A glutamine on a β-strand lay at the centre of the site addressed on the target, a prolyl-tRNA synthetase associated domain-containing protein from Enterococcaceae. The starting design was a 92-residue minibinder. All structures and binding outcomes described here came from computation, and none was measured.

Target sequence: MEQKQFVYAKLKEMNIGFQTVEHPAVYTIEEMKALDFPVHATVAKNLFLRNGNGKEHYLLVVEEEQEIDLKEVKTMIASSRLSFASQERLEKHLGLTKGAVSPFGLLNDKQNDVTVYVDSHLKEANVIGLHPNDNTATIFITFEQLLQFIKESNHEIHQLNFD

Starting design: MLKGPKKGLSPEELAKALKILEKEMEKIFKEMGYKVKVEQTPDGVRIRPEKPIKSKSEKQQLFLLLPSAFNETRYFPDGSIVVRLFDKKEKQ

Co-folded model of the target and the binder:
Amino acid sequence: MEQKQFVYAKLKEMNIGFQTVEHPAVYTIEEMKALDFPVHATVAKNLFLRNGNGKEHYLLVVEEEQEIDLKEVKTMIASSRLSFASQERLEKHLGLTKGAVSPFGLLNDKQNDVTVYVDSHLKEANVIGLHPNDNTATIFITFEQLLQFIKESNHEIHQLNFD
Amino acid sequence: MLKGPKKGLSPEELAKALKILEKEMEKIFKEMGYKVKVEQTPDGVRIRPEKPIKSKSEKQQLFLLLPSAFNETRYFPDGSIVVRLFDKKEKQ
């Protein structure tokens, strides 16, 4: 089953309604900006992180324009040394490749051991645009639907406030 | 009228829901000033406007009017729109 079709099926099983735009694959910000979406959406960026000993993994979901300092995040989440997880870890835990990181990758985390941190400023978005583990489509959902998805995927979720 | 079902729809209930959905989509686009062809599919409808919707405000209005609770709505590059109703499935 194609990754995006699997995401759509799981959202249906969770009874989370959504709208999605099918489009050609996008690889750059310029290609993303050229897309003609039916609504102005806040684009989220997704950072897959690990702690110092590599036993804990985190998915940080933030507004695309939010500047992220990993030393600040380390303090906010009270972790040991914090760094970006390798391609191998990304594939193992989320079943994704670099450039395709998405909260929908949590569907592939069978151990439910990725902790999710969500930027609380995303609640101010009209809708949030996210790839369904596939860069040929963009799903539009609300902040509340994103939280519902993460909770129903059986992952621990926390909100962070970046100032 | 387009409330998502808590349980799966019977074939008769689905047929009624599809007819209602078809008529509601025709009404929405007519009120926006667009002629559309609406065709039933097994679990929803396909909507084909005669003219592409170009206005940003009309696109936003459409996004807000189209159902998004308990359904899937897809926008395609050719300007067509597919709405699929959620249906609780028991393995058959």

That glutamine was the target's Gln19. The binder's third strand ran alongside it, with Asn71, Thr73 and Tyr75 making backbone hydrogen bonds to target Phe18, Thr20 and Glu22. From the second helix, binder Phe63 rested against target Gln19 and a nonpolar patch including Pro38, Val39 and Phe140, while binder Lys59 formed a salt bridge with target Asp36. Each step altered the binder and was compared with the baseline, the best design up to that point.

The first step changed threonine 73 to serine, and predicted binding was reduced. Threonine had hydrogen-bonded through its backbone to target Phe18 and Thr20 while lying against Gln19, but the variant could not be placed reliably. Serine lacks the β-branch that favours an extended backbone, so the strand may have loosened.

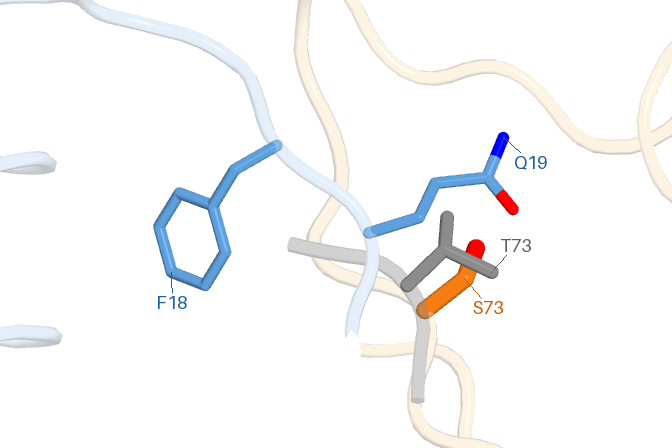
Threonine 73 to serine near target Phe18 and Gln19, with the old side chain in gray, the new one in orange and target residues in blue. Throughout, dashed lines are the polar contacts of just the one model drawn; only those that persist from model to model count as bonds in the text.

Substituting aspartate 87 to asparagine left predicted binding essentially unchanged. Both loop residues only grazed target Lys12, suggesting that the charge mattered little. Binder Lys88 gained a hydrogen bond to the backbone of target Glu13, without evident benefit.

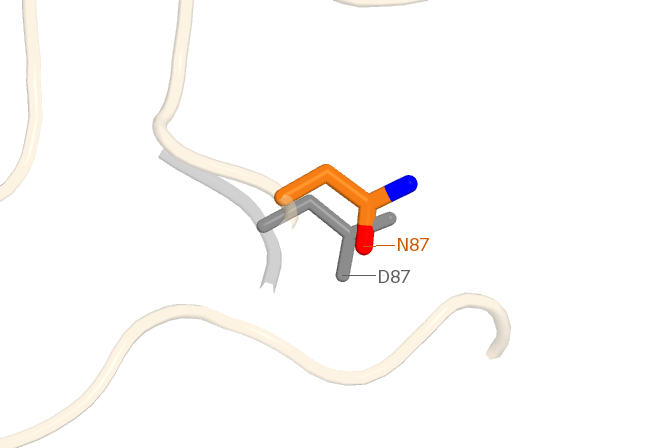
Aspartate 87 to asparagine, with no target residue near enough to be drawn.

With phenylalanine 76 to leucine, predicted binding was about the same. The ring had lain against target Glu22, which the smaller leucine hardly reached, so this contact appeared dispensable. The starting design remained the baseline.

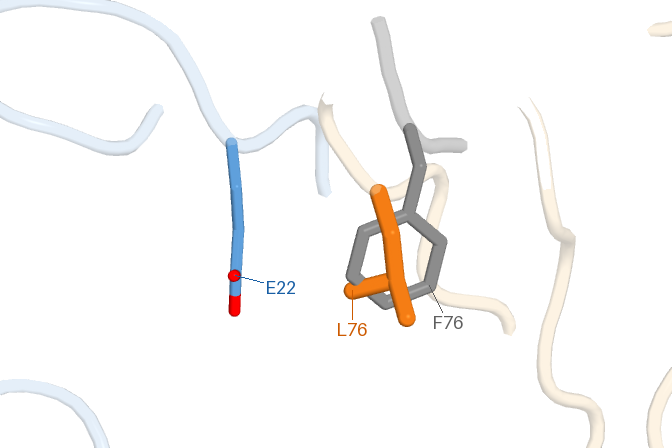
Phenylalanine 76 to leucine beside target Glu22.

Threonine 73 to tryptophan reduced predicted binding. The strand pairing with target Phe18 and Thr20 gave way to an uncertain placement of the binder. A bulky, unbranched β-substituent such as indole may have been difficult to fit beside target Gln19.

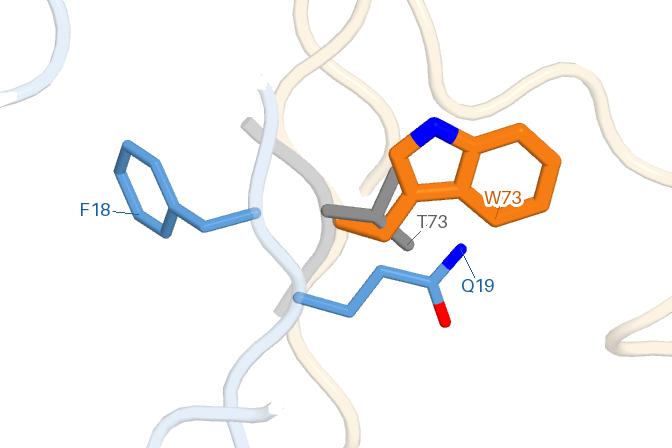
Threonine 73 to tryptophan near target Phe18 and Gln19.

For tyrosine 75 to tryptophan, predicted binding was improved, and the variant became the baseline. Like tyrosine, tryptophan hydrogen-bonded to target Gln19, paired its backbone with Thr20 and Glu22, and lay against Val21 and Pro38, although it packed less against Gln19 itself. The broader ring probably covered the nonpolar valine and proline better while still offering a hydrogen-bond donor.

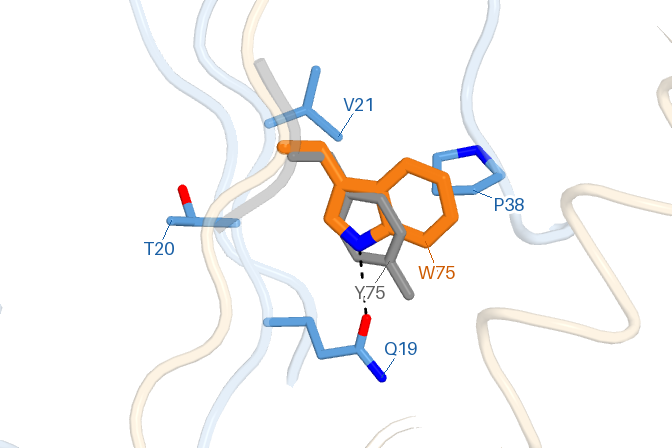
Tyrosine 75 to tryptophan among target Gln19, Thr20, Val21 and Pro38.

The next step combined phenylalanine 70 to arginine with phenylalanine 86 to isoleucine, and predicted binding was reduced. Binder Phe70 had rested on target Asn15, whereas arginine only brushed Gly17. Binder Phe86 had spanned target Lys12 and Asn15 through Phe18, of which isoleucine retained just Lys12. Lost aromatic coverage was a plausible cause, but the two effects could not be separated.

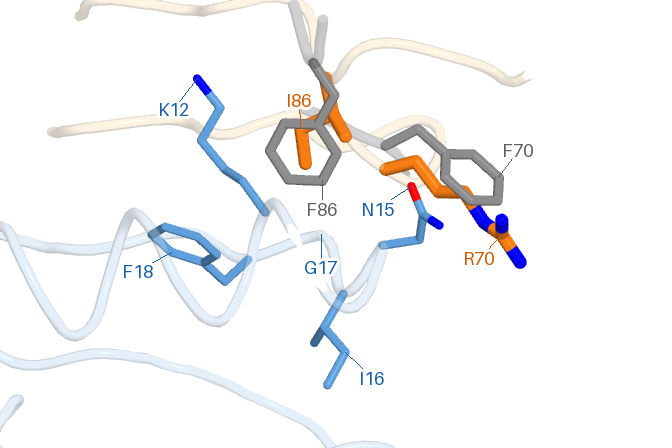
Phenylalanine 86 to isoleucine and phenylalanine 70 to arginine, with target Lys12, Asn15, Ile16, Gly17 and Phe18.

When the substitution was threonine 73 to isoleucine, predicted binding was improved, and Ile73 joined Trp75 in the baseline. The backbone bonds to target Phe18 and Thr20 and the packing against Gln19 were as before, so the contacts alone did not explain the gain. Isoleucine keeps the β-branch and replaces the hydroxyl with hydrocarbon, which may have steadied the strand and fitted more closely.

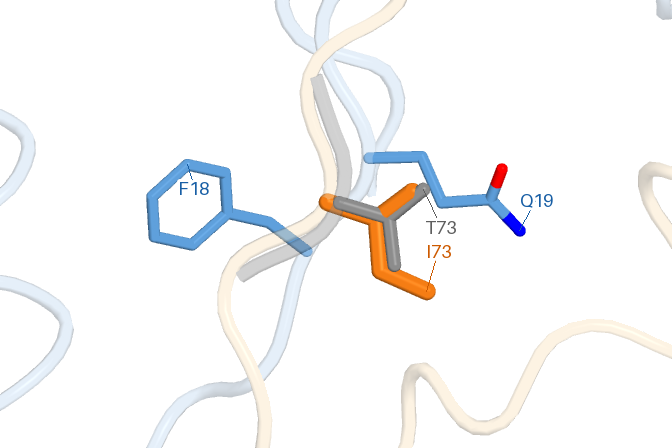
Threonine 73 to isoleucine near target Phe18 and Gln19.

Glutamine 60 to methionine, in the second helix, led to reduced predicted binding. In this baseline the glutamine only skirted target Pro38, Val39 and His40, while methionine made a backbone hydrogen bond to Pro38. The added bond left the decline unexplained.

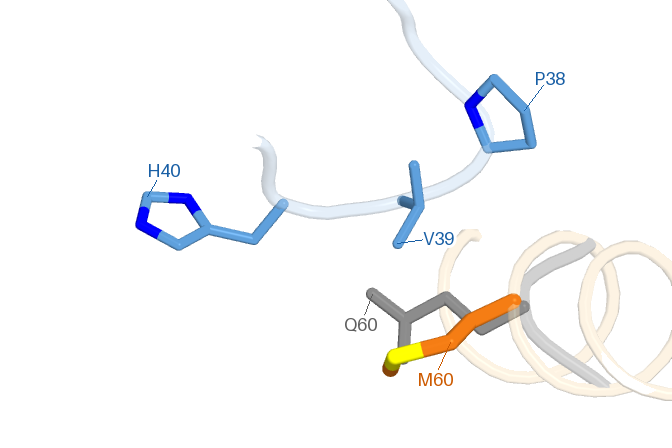
Glutamine 60 to methionine near target Pro38, Val39 and His40.

After the reversion of tryptophan 75 to tyrosine, predicted binding was sharply reduced. Tryptophan had engaged target Gln19, Val21 and Pro38, but the variant had no dependable bound arrangement. Tyrosine had supported an interface alongside binder Thr73, so its failure alongside Ile73 suggested that these positions, on the same face of the strand, were coupled.

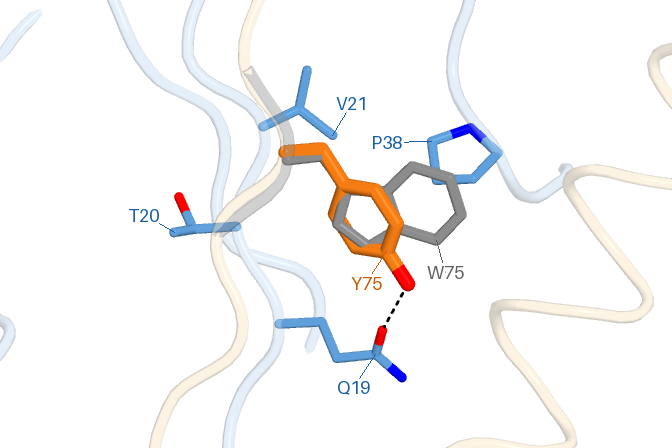
Tryptophan 75 to tyrosine among target Gln19, Thr20, Val21 and Pro38.

Isoleucine 73 to serine greatly reduced predicted binding. The pairing with target Phe18 and Thr20 was no longer modelled with confidence, again consistent with a need for branching and some bulk beside Gln19.

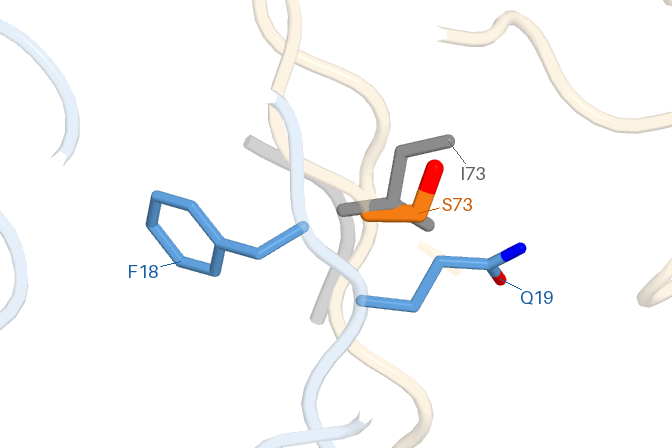
Isoleucine 73 to serine near target Phe18 and Gln19.

With tryptophan 75 to leucine, predicted binding was much reduced, and the binder's position became uncertain. Leucine is nonpolar, but it could presumably neither span target Val21 and Pro38 as the indole had nor supply a side-chain hydrogen bond to Gln19.

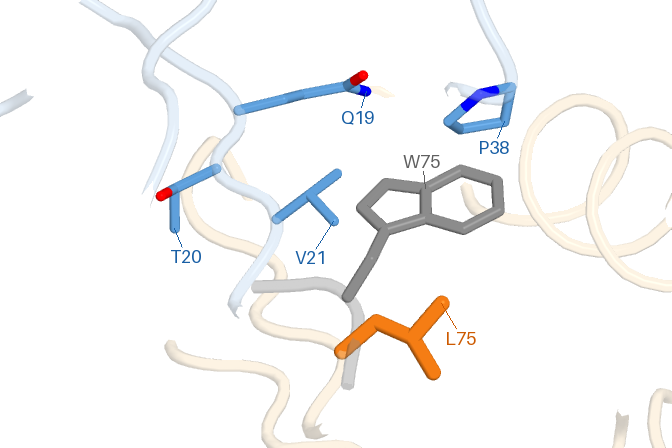
Tryptophan 75 to leucine among target Gln19, Thr20, Val21 and Pro38.

Changing isoleucine 73 to histidine reduced predicted binding markedly. No convincing complex emerged, and a polar ring without a β-branch seemed a poor replacement for the compact hydrocarbon against target Gln19.

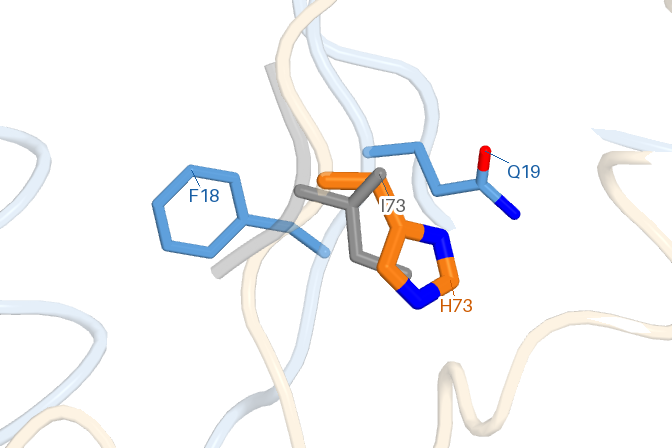
Isoleucine 73 to histidine near target Phe18 and Gln19, with the variant superimposed on the earlier design's pose.

Upon substitution of glutamate 72 to tyrosine, predicted binding was strongly reduced. Glutamate had lain against target Tyr8 and Phe18, whereas tyrosine kept only Phe18, and binder Asn71 lost its backbone hydrogen bond to that residue. The rigid ring may have pushed apart this end of the paired strands.

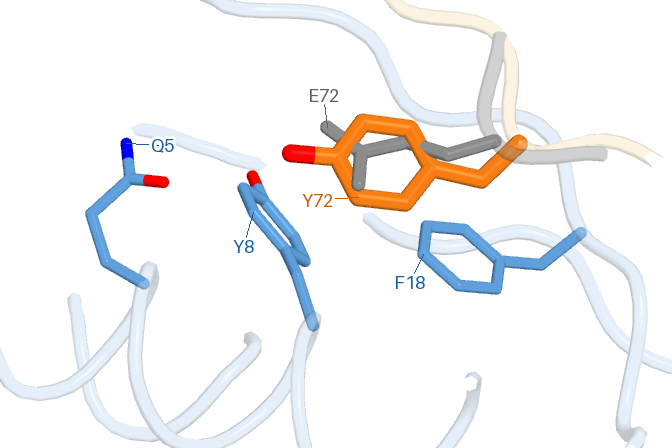
Glutamate 72 to tyrosine near target Gln5, Tyr8 and Phe18.

Phenylalanine 86 to aspartate gave reduced predicted binding. The ring had covered target Lys12, Asn15, Ile16 and Gly17, while aspartate scarcely reached Lys12, and binder Arg74 also lost contact with target Thr20. A charge opposite to the lysine's apparently could not replace a broad, flat surface.

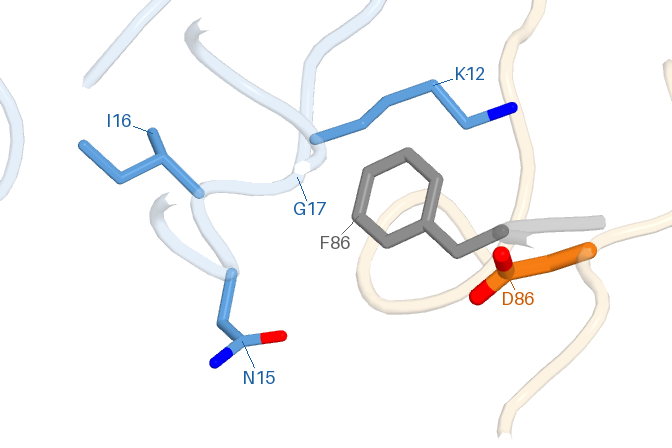
Phenylalanine 86 to aspartate beside target Lys12, Asn15, Ile16 and Gly17.

For isoleucine 73 to tyrosine, predicted binding was reduced by a wide margin. As with the other rings tried here, the pairing with target Phe18 and Thr20 could not be established reliably, which pointed to limited room or a need for the β-branch.

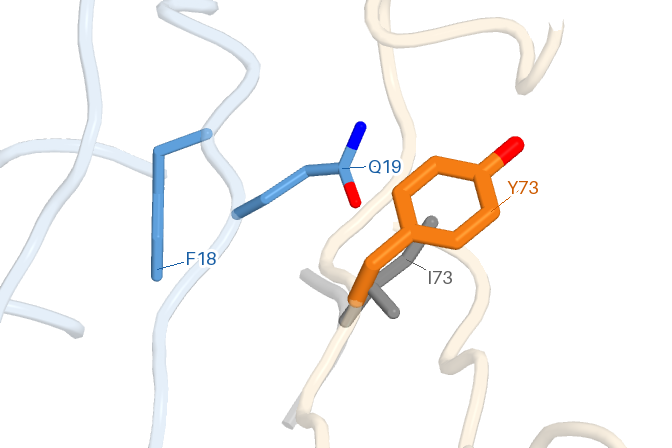
Isoleucine 73 to tyrosine near target Phe18 and Gln19.

Proline 77 to phenylalanine, just beyond the strand, reduced predicted binding. Proline had rested on target Glu22, and phenylalanine reached instead to His23, Pro24 and Leu35, while binder Gln60 gained a backbone bond to target Pro38. These new contacts may not have offset the loss of proline's restraint on the loop.

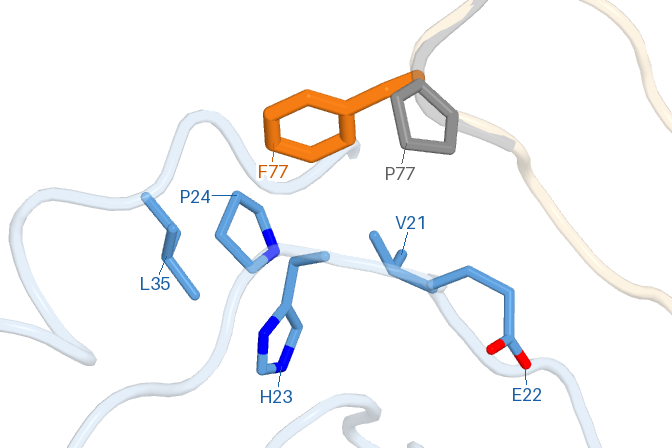
Proline 77 to phenylalanine near target Val21, Glu22, His23, Pro24 and Leu35.

Glutamine 60 to histidine was then paired with glutamate 72 to leucine, and predicted binding was reduced. The binder adopted a different pose. Histidine went beyond glutamine's glancing contact to pack against target Pro38, Val39 and His40 and hydrogen-bond to the His40 backbone. Position 72 left target Tyr8 and Phe18 to lie against Val21 and pair with Thr20 and Glu22, formerly the partners of binder Trp75. The strand thus appeared to have slipped out of register, though neither substitution could be held responsible alone.

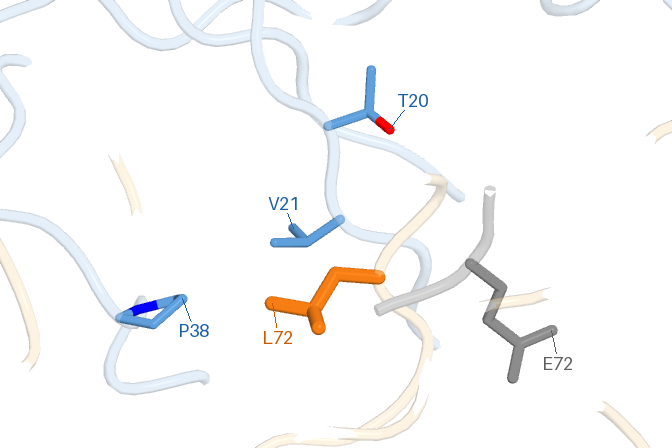
Glutamate 72 to leucine with target Thr20, Val21 and Pro38, the old binder being superimposed on the new pose.

With lysine 6 to tyrosine and glutamine 60 to glutamate together, predicted binding was improved, and both entered the baseline. Position 6 made no persistent target contact before or after, and glutamate, like glutamine, only skirted target Pro38, Val39 and His40. Binder Phe86 regained a contact with target Phe18. These small differences did not clearly account for the gain or assign it to either substitution.

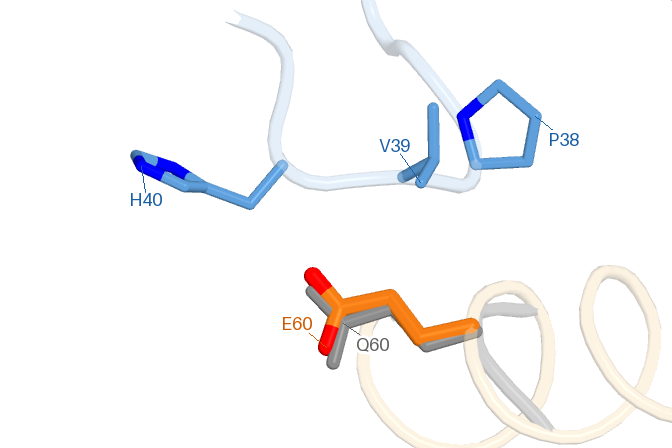
Glutamine 60 to glutamate near target Pro38, Val39 and His40.

This design, carrying Tyr6, Glu60, Ile73 and Trp75, was the best overall. Its interface was modelled with confidence, and its predicted binding was greatly improved over the start.

Final design: MLKGPYKGLSPEELAKALKILEKEMEKIFKEMGYKVKVEQTPDGVRIRPEKPIKSKSEKEQLFLLLPSAFNEIRWFPDGSIVVRLFDKKEKQ

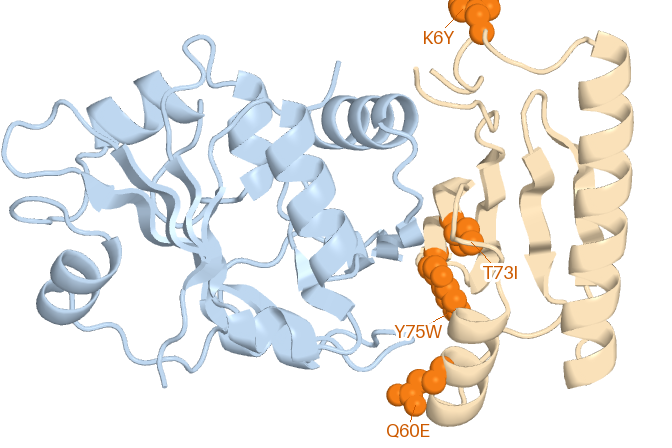
The final complex, with the target in pale blue, the binder in pale orange and side chains differing from the start as orange spheres.

Overall, the predictions favoured a binder strand held in register against target Phe18 through Glu22. Position 73 called for a β-branched side chain, preferably isoleucine, beside target Gln19, and serine and rings were disfavoured. Position 75 was best served by tryptophan, covering target Val21 and Pro38 while hydrogen-bonding to Gln19, and with Ile73 present neither tyrosine nor leucine sufficed. Around this core, the predictions supported keeping Glu72 against target Tyr8 and Phe18, Pro77 at the strand's end and aromatic Phe86 over the target's Asn15 to Gly17 loop. Binder Phe63 and the salt bridge from Lys59 to target Asp36 were present at both start and finish but went untested, while positions 76 and 87 tolerated conservative changes. Added contacts at positions 60 and 77 brought no predicted benefit, and the changes most to be avoided were those that unsettled the strand pairing.